# Changing a nanobody against a bacterial CARD domain-containing protein

The target is a bacterial CARD domain-containing protein, or possibly one domain of it: MEQREIELIEQLVGQDSEINALWNQHNEFKKLIDKMEAKSYLSDTETQEVKELKKKKLAGKTKLQALLDKHK

The starting nanobody, numbered sequentially along its chain: QVQLQESGGGLVQAGSSLRLACAATGSFDYLLRMGWYRQAPGKQRGMVAIIASSGGADYADSVKGRFTISRDNAKNTVYLQMNSLKPEDTATYYCHARALVRRGSRYKIGDYWGQGTQVTVSS

The predicted pose of the binder on its target:
Amino acid sequence: MEQREIELIEQLVGQDSEINALWNQHNEFKKLIDKMEAKSYLSDTETQEVKELKKKKLAGKTKLQALLDKHK
Amino acid sequence: QVQLQESGGGLVQAGSSLRLACAATGSFDYLLRMGWYRQAPGKQRGMVAIIASSGGADYADSVKGRFTISRDNAKNTVYLQMNSLKPEDTATYYCHARALVRRGSRYKIGDYWGQGTQVTVSS
């Protein structure tokens, strides 16, 4: 996600509750993904969990970008 | 938040089977990984089996081939089928779920635990 988009999001989180929620969700998924990928080993279940988290993070990012486009 | 309710524990003889169930209720957007852990007195809580929402599962070596984890995503329920039970399987069994929860504009991914169900296997 580009820095200009991040700056726009941070300006809008106080004005738009859905932008705020999607930005918070993005950061929650990123934090967990980063924690899991920092491990030296992931089981098959954990690997599938990371894939699921990445898919949900991408879906949320797409929705967030659509909302930002309304402010451009 | 998420509440987990275990059922199906009890006292059985070695070689018997039991099926544990754990239903998730409350306010959550997604259940991610679910699982079963167990703790015998004087020991640390250890993983028994875990399952992703896609159905991929892992087992502790001590239960592989005897226990089967499954989940019903429509019912938000995870199951543990325990076959060929041994006295060594005696423990309190705890349900675990990882869930995405939203309150207002705040999401959190948390780990949630049931209160446990006792499984006792006599020789």

Every structure and binding effect described here is predicted by computation rather than measured.

## Design 1: L32->T

Replacing L32 in the binder's CDR1 with threonine leaves predicted binding about the same. Leucine lies against target L53 and K56. The shorter threonine keeps L53, gives up K56 and hydrogen-bonds to target E49, while binder R98 loses its close fit against E49. The new polar contact may offset the lost packing. The starting sequence remains the best design so far.

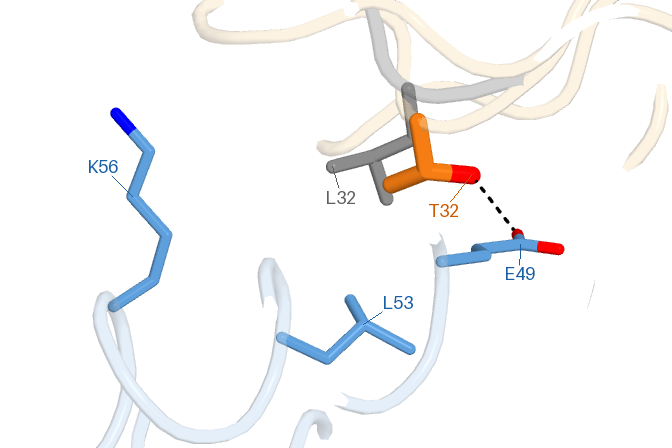
L32->T beside target E49, L53 and K56, with the old side chain in gray, the new one in orange and target residues in blue. Each close-up shows one of several predicted models, with close polar atoms joined by dashes; only those that persist from model to model count as bonds in the text.

## Design 2: L100->S

Serine at position 100 in CDR3 brings a predicted loss. The original leucine rests against the ring of target F29, whereas serine makes no lasting contact, and binder R33 also stops packing against target E49. A small hydroxyl side chain is probably a poor substitute for hydrocarbon beside an aromatic ring. Leucine stays.

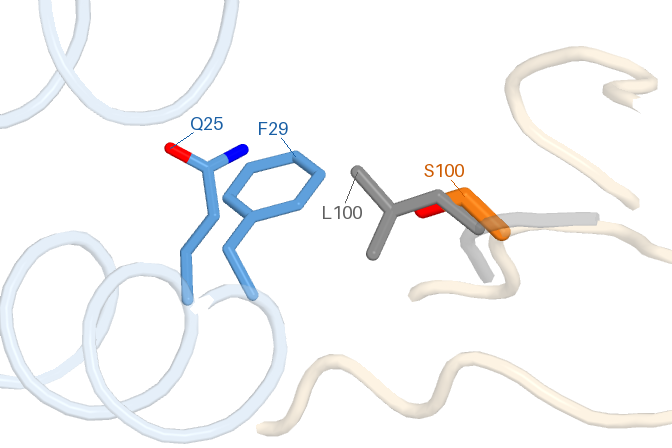
L100->S with target Q25 and F29.

## Design 3: S53->Y

A predicted loss follows when CDR2 residue S53 becomes tyrosine. Serine donates a hydrogen bond to target E52; tyrosine merely leans against that glutamate, and the packing between binder R98 and target E49 disappears. A bulky ring seems to offer the carboxylate less than a well-placed hydroxyl does, so serine is kept.

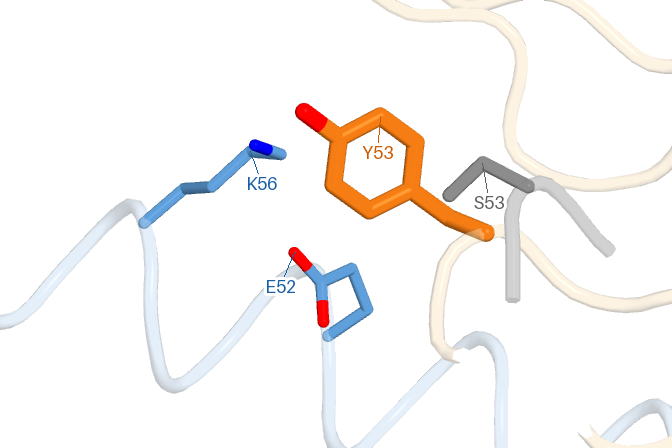
S53->Y with target E52 and K56.

## Design 4: R106->P

Proline in place of CDR3 residue R106 causes a large predicted loss. The arginine only grazes target N24, yet without it the complex cannot be modelled with confidence. Proline restricts the backbone and removes an amide hydrogen, so it may distort the loop that presents the neighboring binder residues S105 and Y107. The change is discarded.

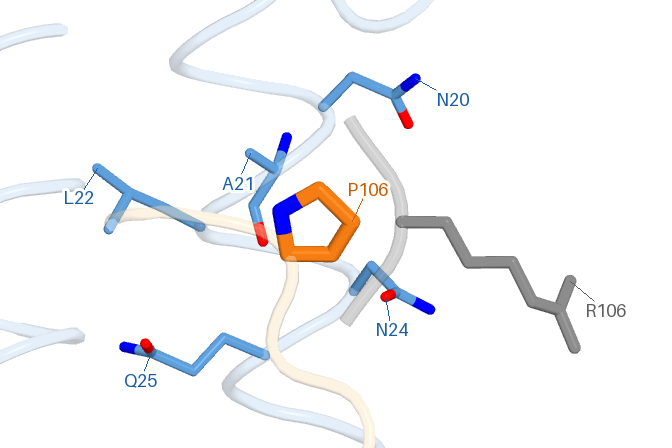
R106->P, overlaid on the earlier design's pose, with target N20, A21, L22, N24 and Q25.

## Design 5: L100->T

With threonine at binder position 100, the predicted loss is large. No reliable binding arrangement emerges to replace the one in which leucine meets target F29. Threonine, like serine, is shorter and more polar than leucine, suggesting that this site needs hydrophobic reach. The contacts do not explain why threonine fares worse than serine. L100 is retained.

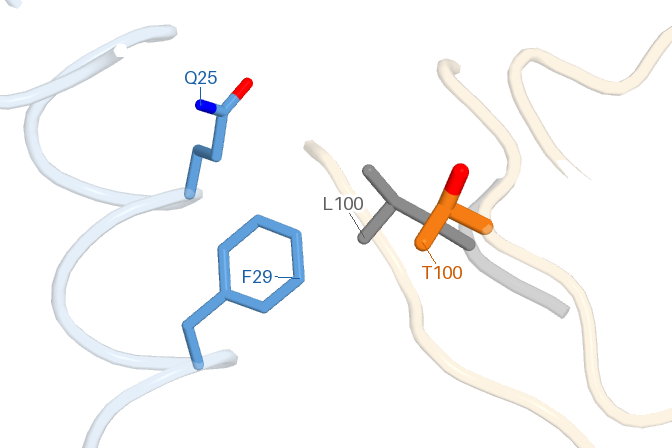
L100->T with target Q25 and F29.

## Design 6: S54->T

Changing S54 in CDR2 to threonine produces neither a clear predicted gain nor a loss. Serine hydrogen-bonds to target E52 through both side chain and backbone, while threonine only brushes target Q48. Those bonds appear dispensable, perhaps because water can satisfy an exposed glutamate equally well. The change is not carried forward.

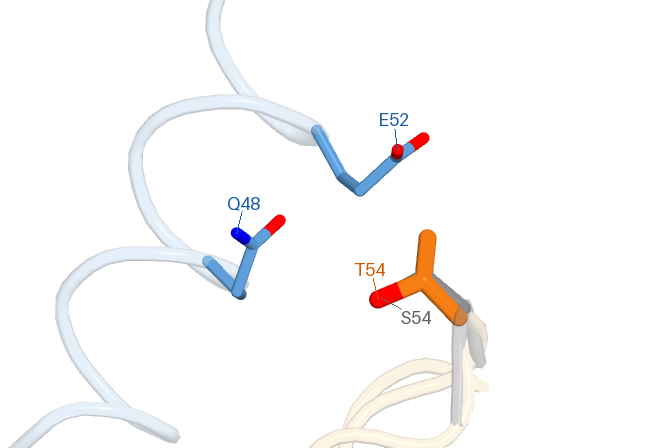
S54->T with target Q48 and E52.

## Design 7: Y107->Q/I109->T

Together, these two CDR3 changes give a large predicted loss. Binder Y107 originally covers target A21 and Q25, and I109 sits against target E28, F29 and L32; each also makes a backbone hydrogen bond. With glutamine and threonine, the nanobody's placement becomes uncertain. Removing so much nonpolar surface is a plausible cause, but neither change can be blamed individually, and both are dropped.

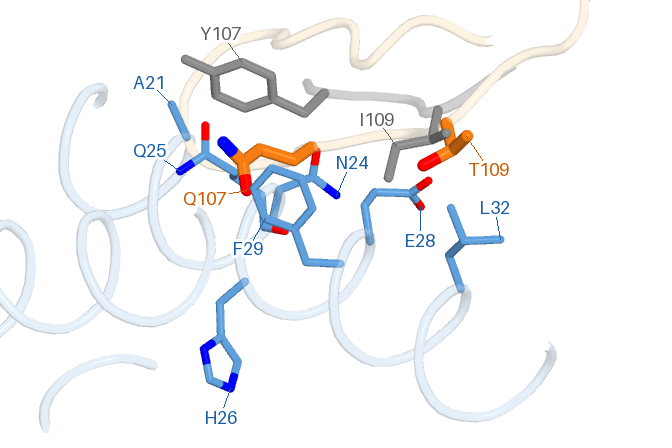
Y107->Q/I109->T, overlaid on the earlier design's pose, with target A21, N24, Q25, H26, E28, F29 and L32.

## Design 8: R33->S

Exchanging R33 in CDR1 for serine yields a predicted gain. Arginine forms a salt bridge with target E49; serine hydrogen-bonds to the same residue, and the nanobody shifts on the target. Binder Y30 now meets target E52 through packing and a hydrogen bond, and binder L32 gains target E49 while leaving K56. Binder S53 and S54 each lose a hydrogen bond to E52.

The shorter side chain may let CDR1 settle more favorably, and binder R98 already supplies a positive partner for E49. This becomes the best design so far.

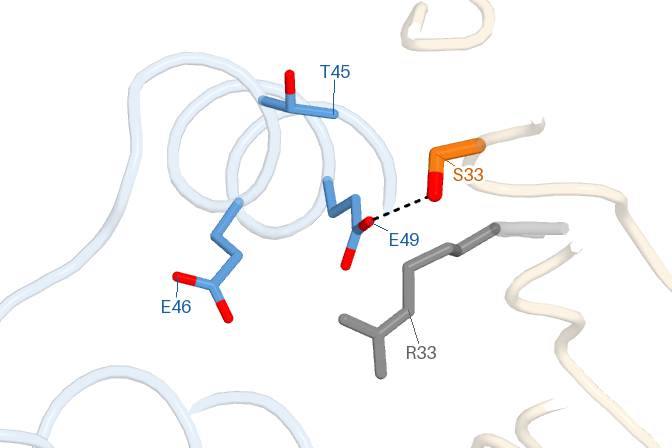
R33->S with target T45, E46 and E49.

## Design 9: Y30->F/D58->E

Adding Y30->F in CDR1 and D58->E in CDR2 gives a further predicted gain. Binder F30 lacks tyrosine's hydrogen bond to target E52 but still lies against E52 and K56. The longer E58 preserves the hydrogen bonds to target T45 and adds packing against D44 and T45, although its negative charge remains near that of D44. Elsewhere, binder L32 gains contact with E52, and S33 fits less closely against target E49.

The added packing may explain the gain, but the two contributions cannot be separated. Both changes join R33->S in the best design so far.

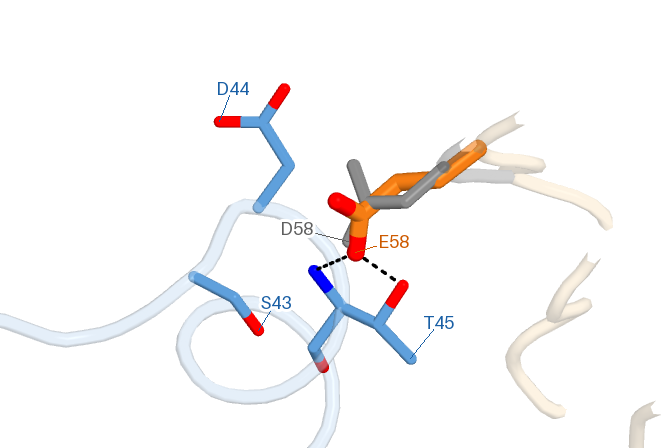
D58->E with target S43, D44 and T45.

## Design 10: A52->F

Enlarging CDR2 residue A52 to phenylalanine results in a predicted loss. Alanine touches only target Q48, whereas the ring spreads across T45, Q48, E49 and E52, and binder S53 and S54 recover hydrogen bonds to E52. However, binder F30 loses its packing with target E52, binder L32 parts from E49, and E58 loses its bond to the T45 backbone. The ring probably crowds a polar surface at its neighbors' expense. Alanine stays.

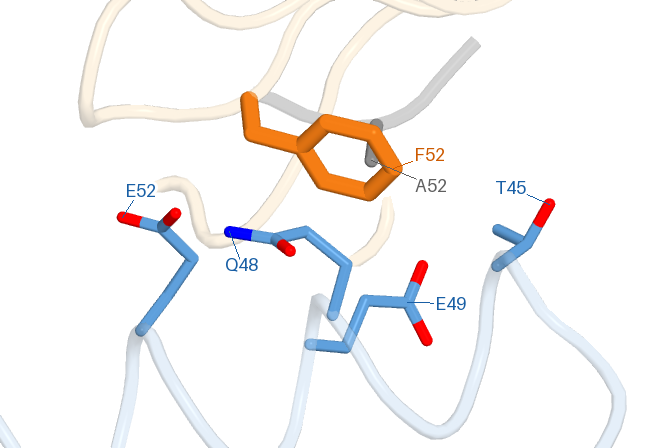
A52->F with target T45, Q48, E49 and E52.

## Design 11: I50->V

Predicted binding is essentially unchanged when I50 in CDR2 is trimmed to valine. Both branched, nonpolar side chains rest against target T45, so the extra carbon seems unnecessary. Binder S33 and I109 gain packing with target E49 and M36, respectively, while E58 loses its packing with target D44. The best design so far keeps isoleucine.

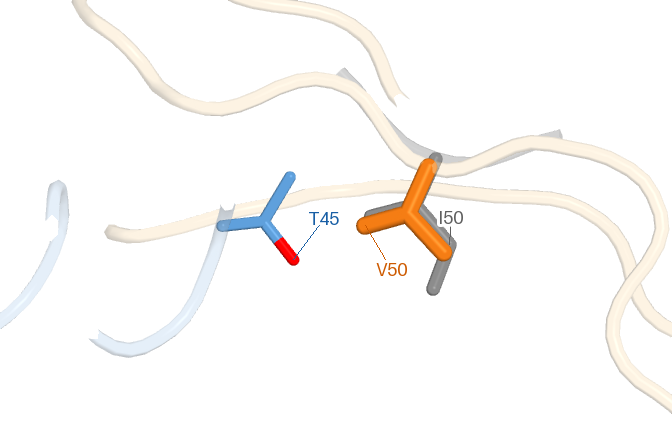
I50->V with target T45.

## Design 12: F30->E/S105->Y

Glutamate at CDR1 position 30 and tyrosine at CDR3 position 105 together have little predicted effect. Binder E30 makes a salt bridge with target K56 but also brings negative charge close to target E52, so attraction and repulsion may cancel. Binder Y105 keeps serine's backbone hydrogen bond to target N24 and adds packing there. Binder L100 gains contact with K56, while L32 and E58 lose packing with E52 and D44, respectively. Neither change is adopted.

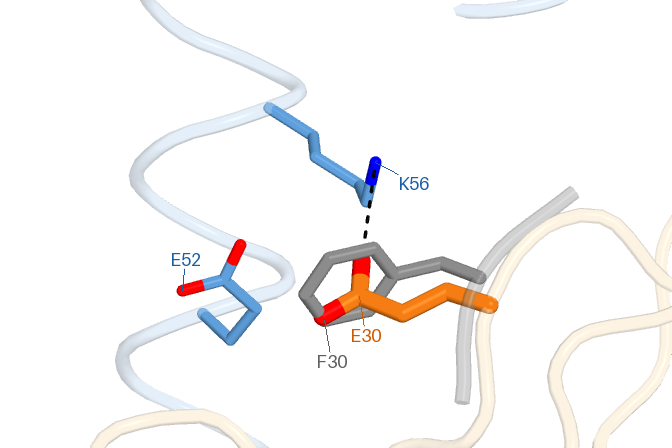
F30->E with target E52 and K56.

## Design 13: L32->N/Y107->R

A large predicted loss accompanies this pair of changes in CDR1 and CDR3. In the best design so far, binder L32 nestles against target E49, E52 and L53, while Y107 spans target Q25, E28 and F29 and hydrogen-bonds to Q25 and E28. The variant has no dependable modelled complex. Since threonine is tolerated at position 32 in the starting sequence, losing the tyrosine ring is a reasonable suspect, but asparagine could also be responsible. Both are set aside.

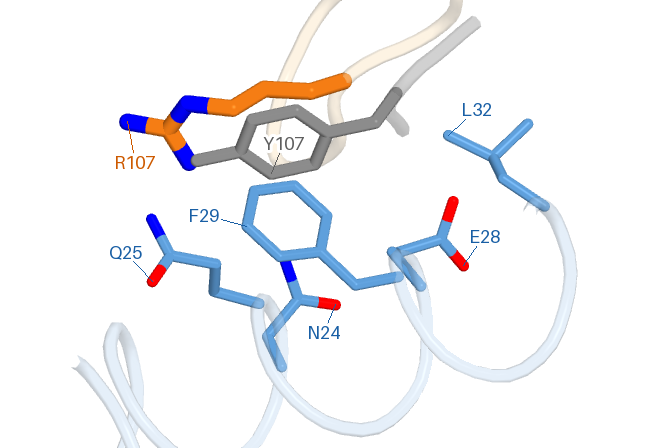
Y107->R, overlaid on the earlier design's pose, with target N24, Q25, E28, F29 and L32.

## Design 14: G56->V

Valine in place of G56 in CDR2 delivers a predicted gain. Glycine has no persistent target contact at this stage, whereas valine reaches target Q48. Binder S33 and A52 also gain packing with target E49 and T45, respectively, although E58 loses its packing with D44. A compact nonpolar group probably fills unused space beside the glutamine and may steady the loop. The change is added to the best design so far.

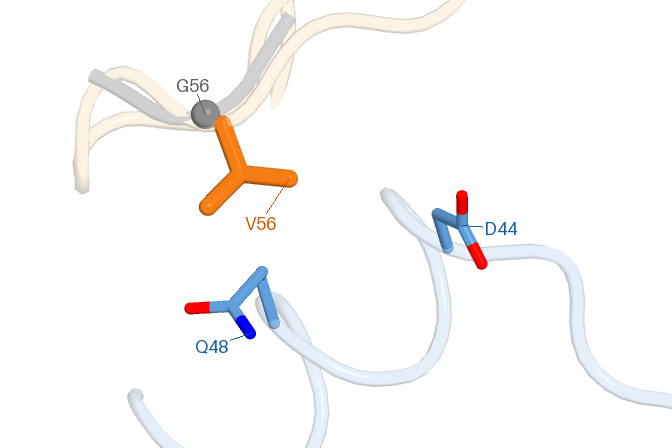
G56->V with target D44 and Q48.

## Design 15: L32->Y/I50->F

Introducing aromatic rings at CDR1 position 32 and CDR2 position 50 leads to a large predicted loss. Neither finds a new partner: binder Y32 meets target E49, E52 and L53, as leucine does, and F50 still meets T45. Meanwhile, binder A52 loses contact with T45 and L100 with L53. Extra bulk at either site, or both, may hold the surfaces apart. Neither change is kept.

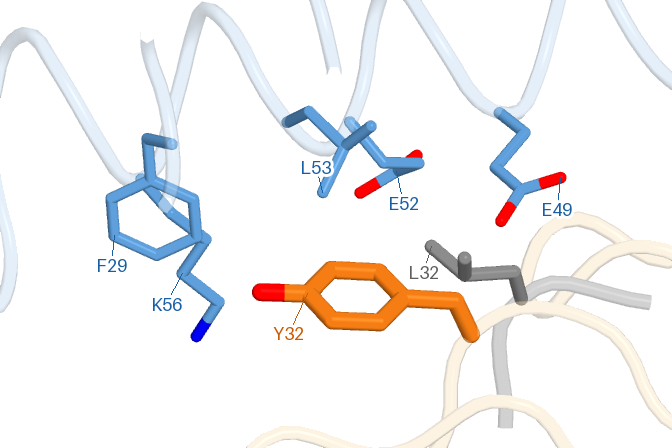
L32->Y with target F29, E49, E52, L53 and K56.

## Design 16: R106->G

Glycine at CDR3 position 106 gives a predicted loss. Both arginine and glycine scarcely reach target E28, but the flanking binder residues S105 and Y107 lose their backbone hydrogen bonds to target N24 and E28. Binder S33 also loses packing with target E49, while L100 gains K56. Because flexible glycine and rigid proline both fare poorly, R106 probably helps shape the loop, though its positive charge may matter too. Arginine stays.

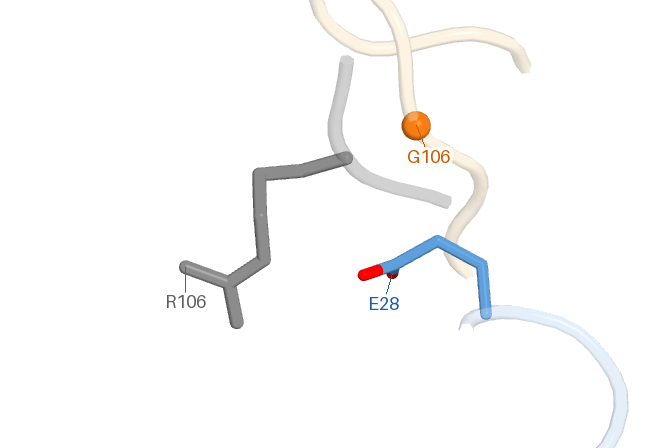
R106->G with target E28.

## The final design: Y30->F/R33->S/G56->V/D58->E

Design 14 is the best overall, with a confidently modelled interface and a large predicted gain over the starting nanobody.

Its sequence is: QVQLQESGGGLVQAGSSLRLACAATGSFDFLLSMGWYRQAPGKQRGMVAIIASSGVAEYADSVKGRFTISRDNAKNTVYLQMNSLKPEDTATYYCHARALVRRGSRYKIGDYWGQGTQVTVSS

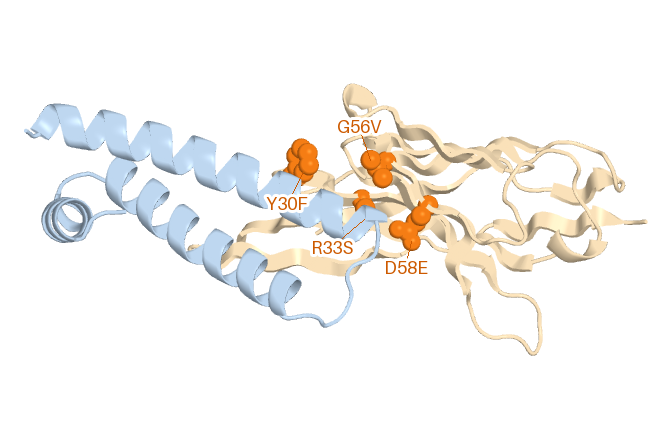
The whole final complex, with the target in pale blue, the binder in pale orange and side chains that differ from the start as orange spheres.

## What this target wants from a binder

Around target F29, L32 and L53, the predictions favor substantial hydrophobic side chains. Binder L100 bridges F29 and L53 and is the best-supported example. Y107 covers Q25, E28 and F29, and I109 meets target L32, though the evidence for these two comes only from paired changes. Keeping R106 appears to support their loop.

At target E49, the favored arrangement is a small hydrogen-bond donor at binder position 33 alongside the salt bridge from R98. Binder F30 and L32 cover the adjoining surface around target E52, L53 and K56. Near target T45 and Q48, compact nonpolar residues suit CDR2: isoleucine or valine at 50, alanine at 52 and valine at 56. Binder E58 adds hydrogen bonds to target S43, T45 and the D44 backbone.

The predictions argue against short polar residues at binder position 100, proline or glycine at 106, and aromatic rings at 52, at 53, or at 32 and 50 together. On this largely polar surface, they favor side chains that fit without displacing their neighbors, and an extra salt bridge or a broader contact does not by itself ensure a gain.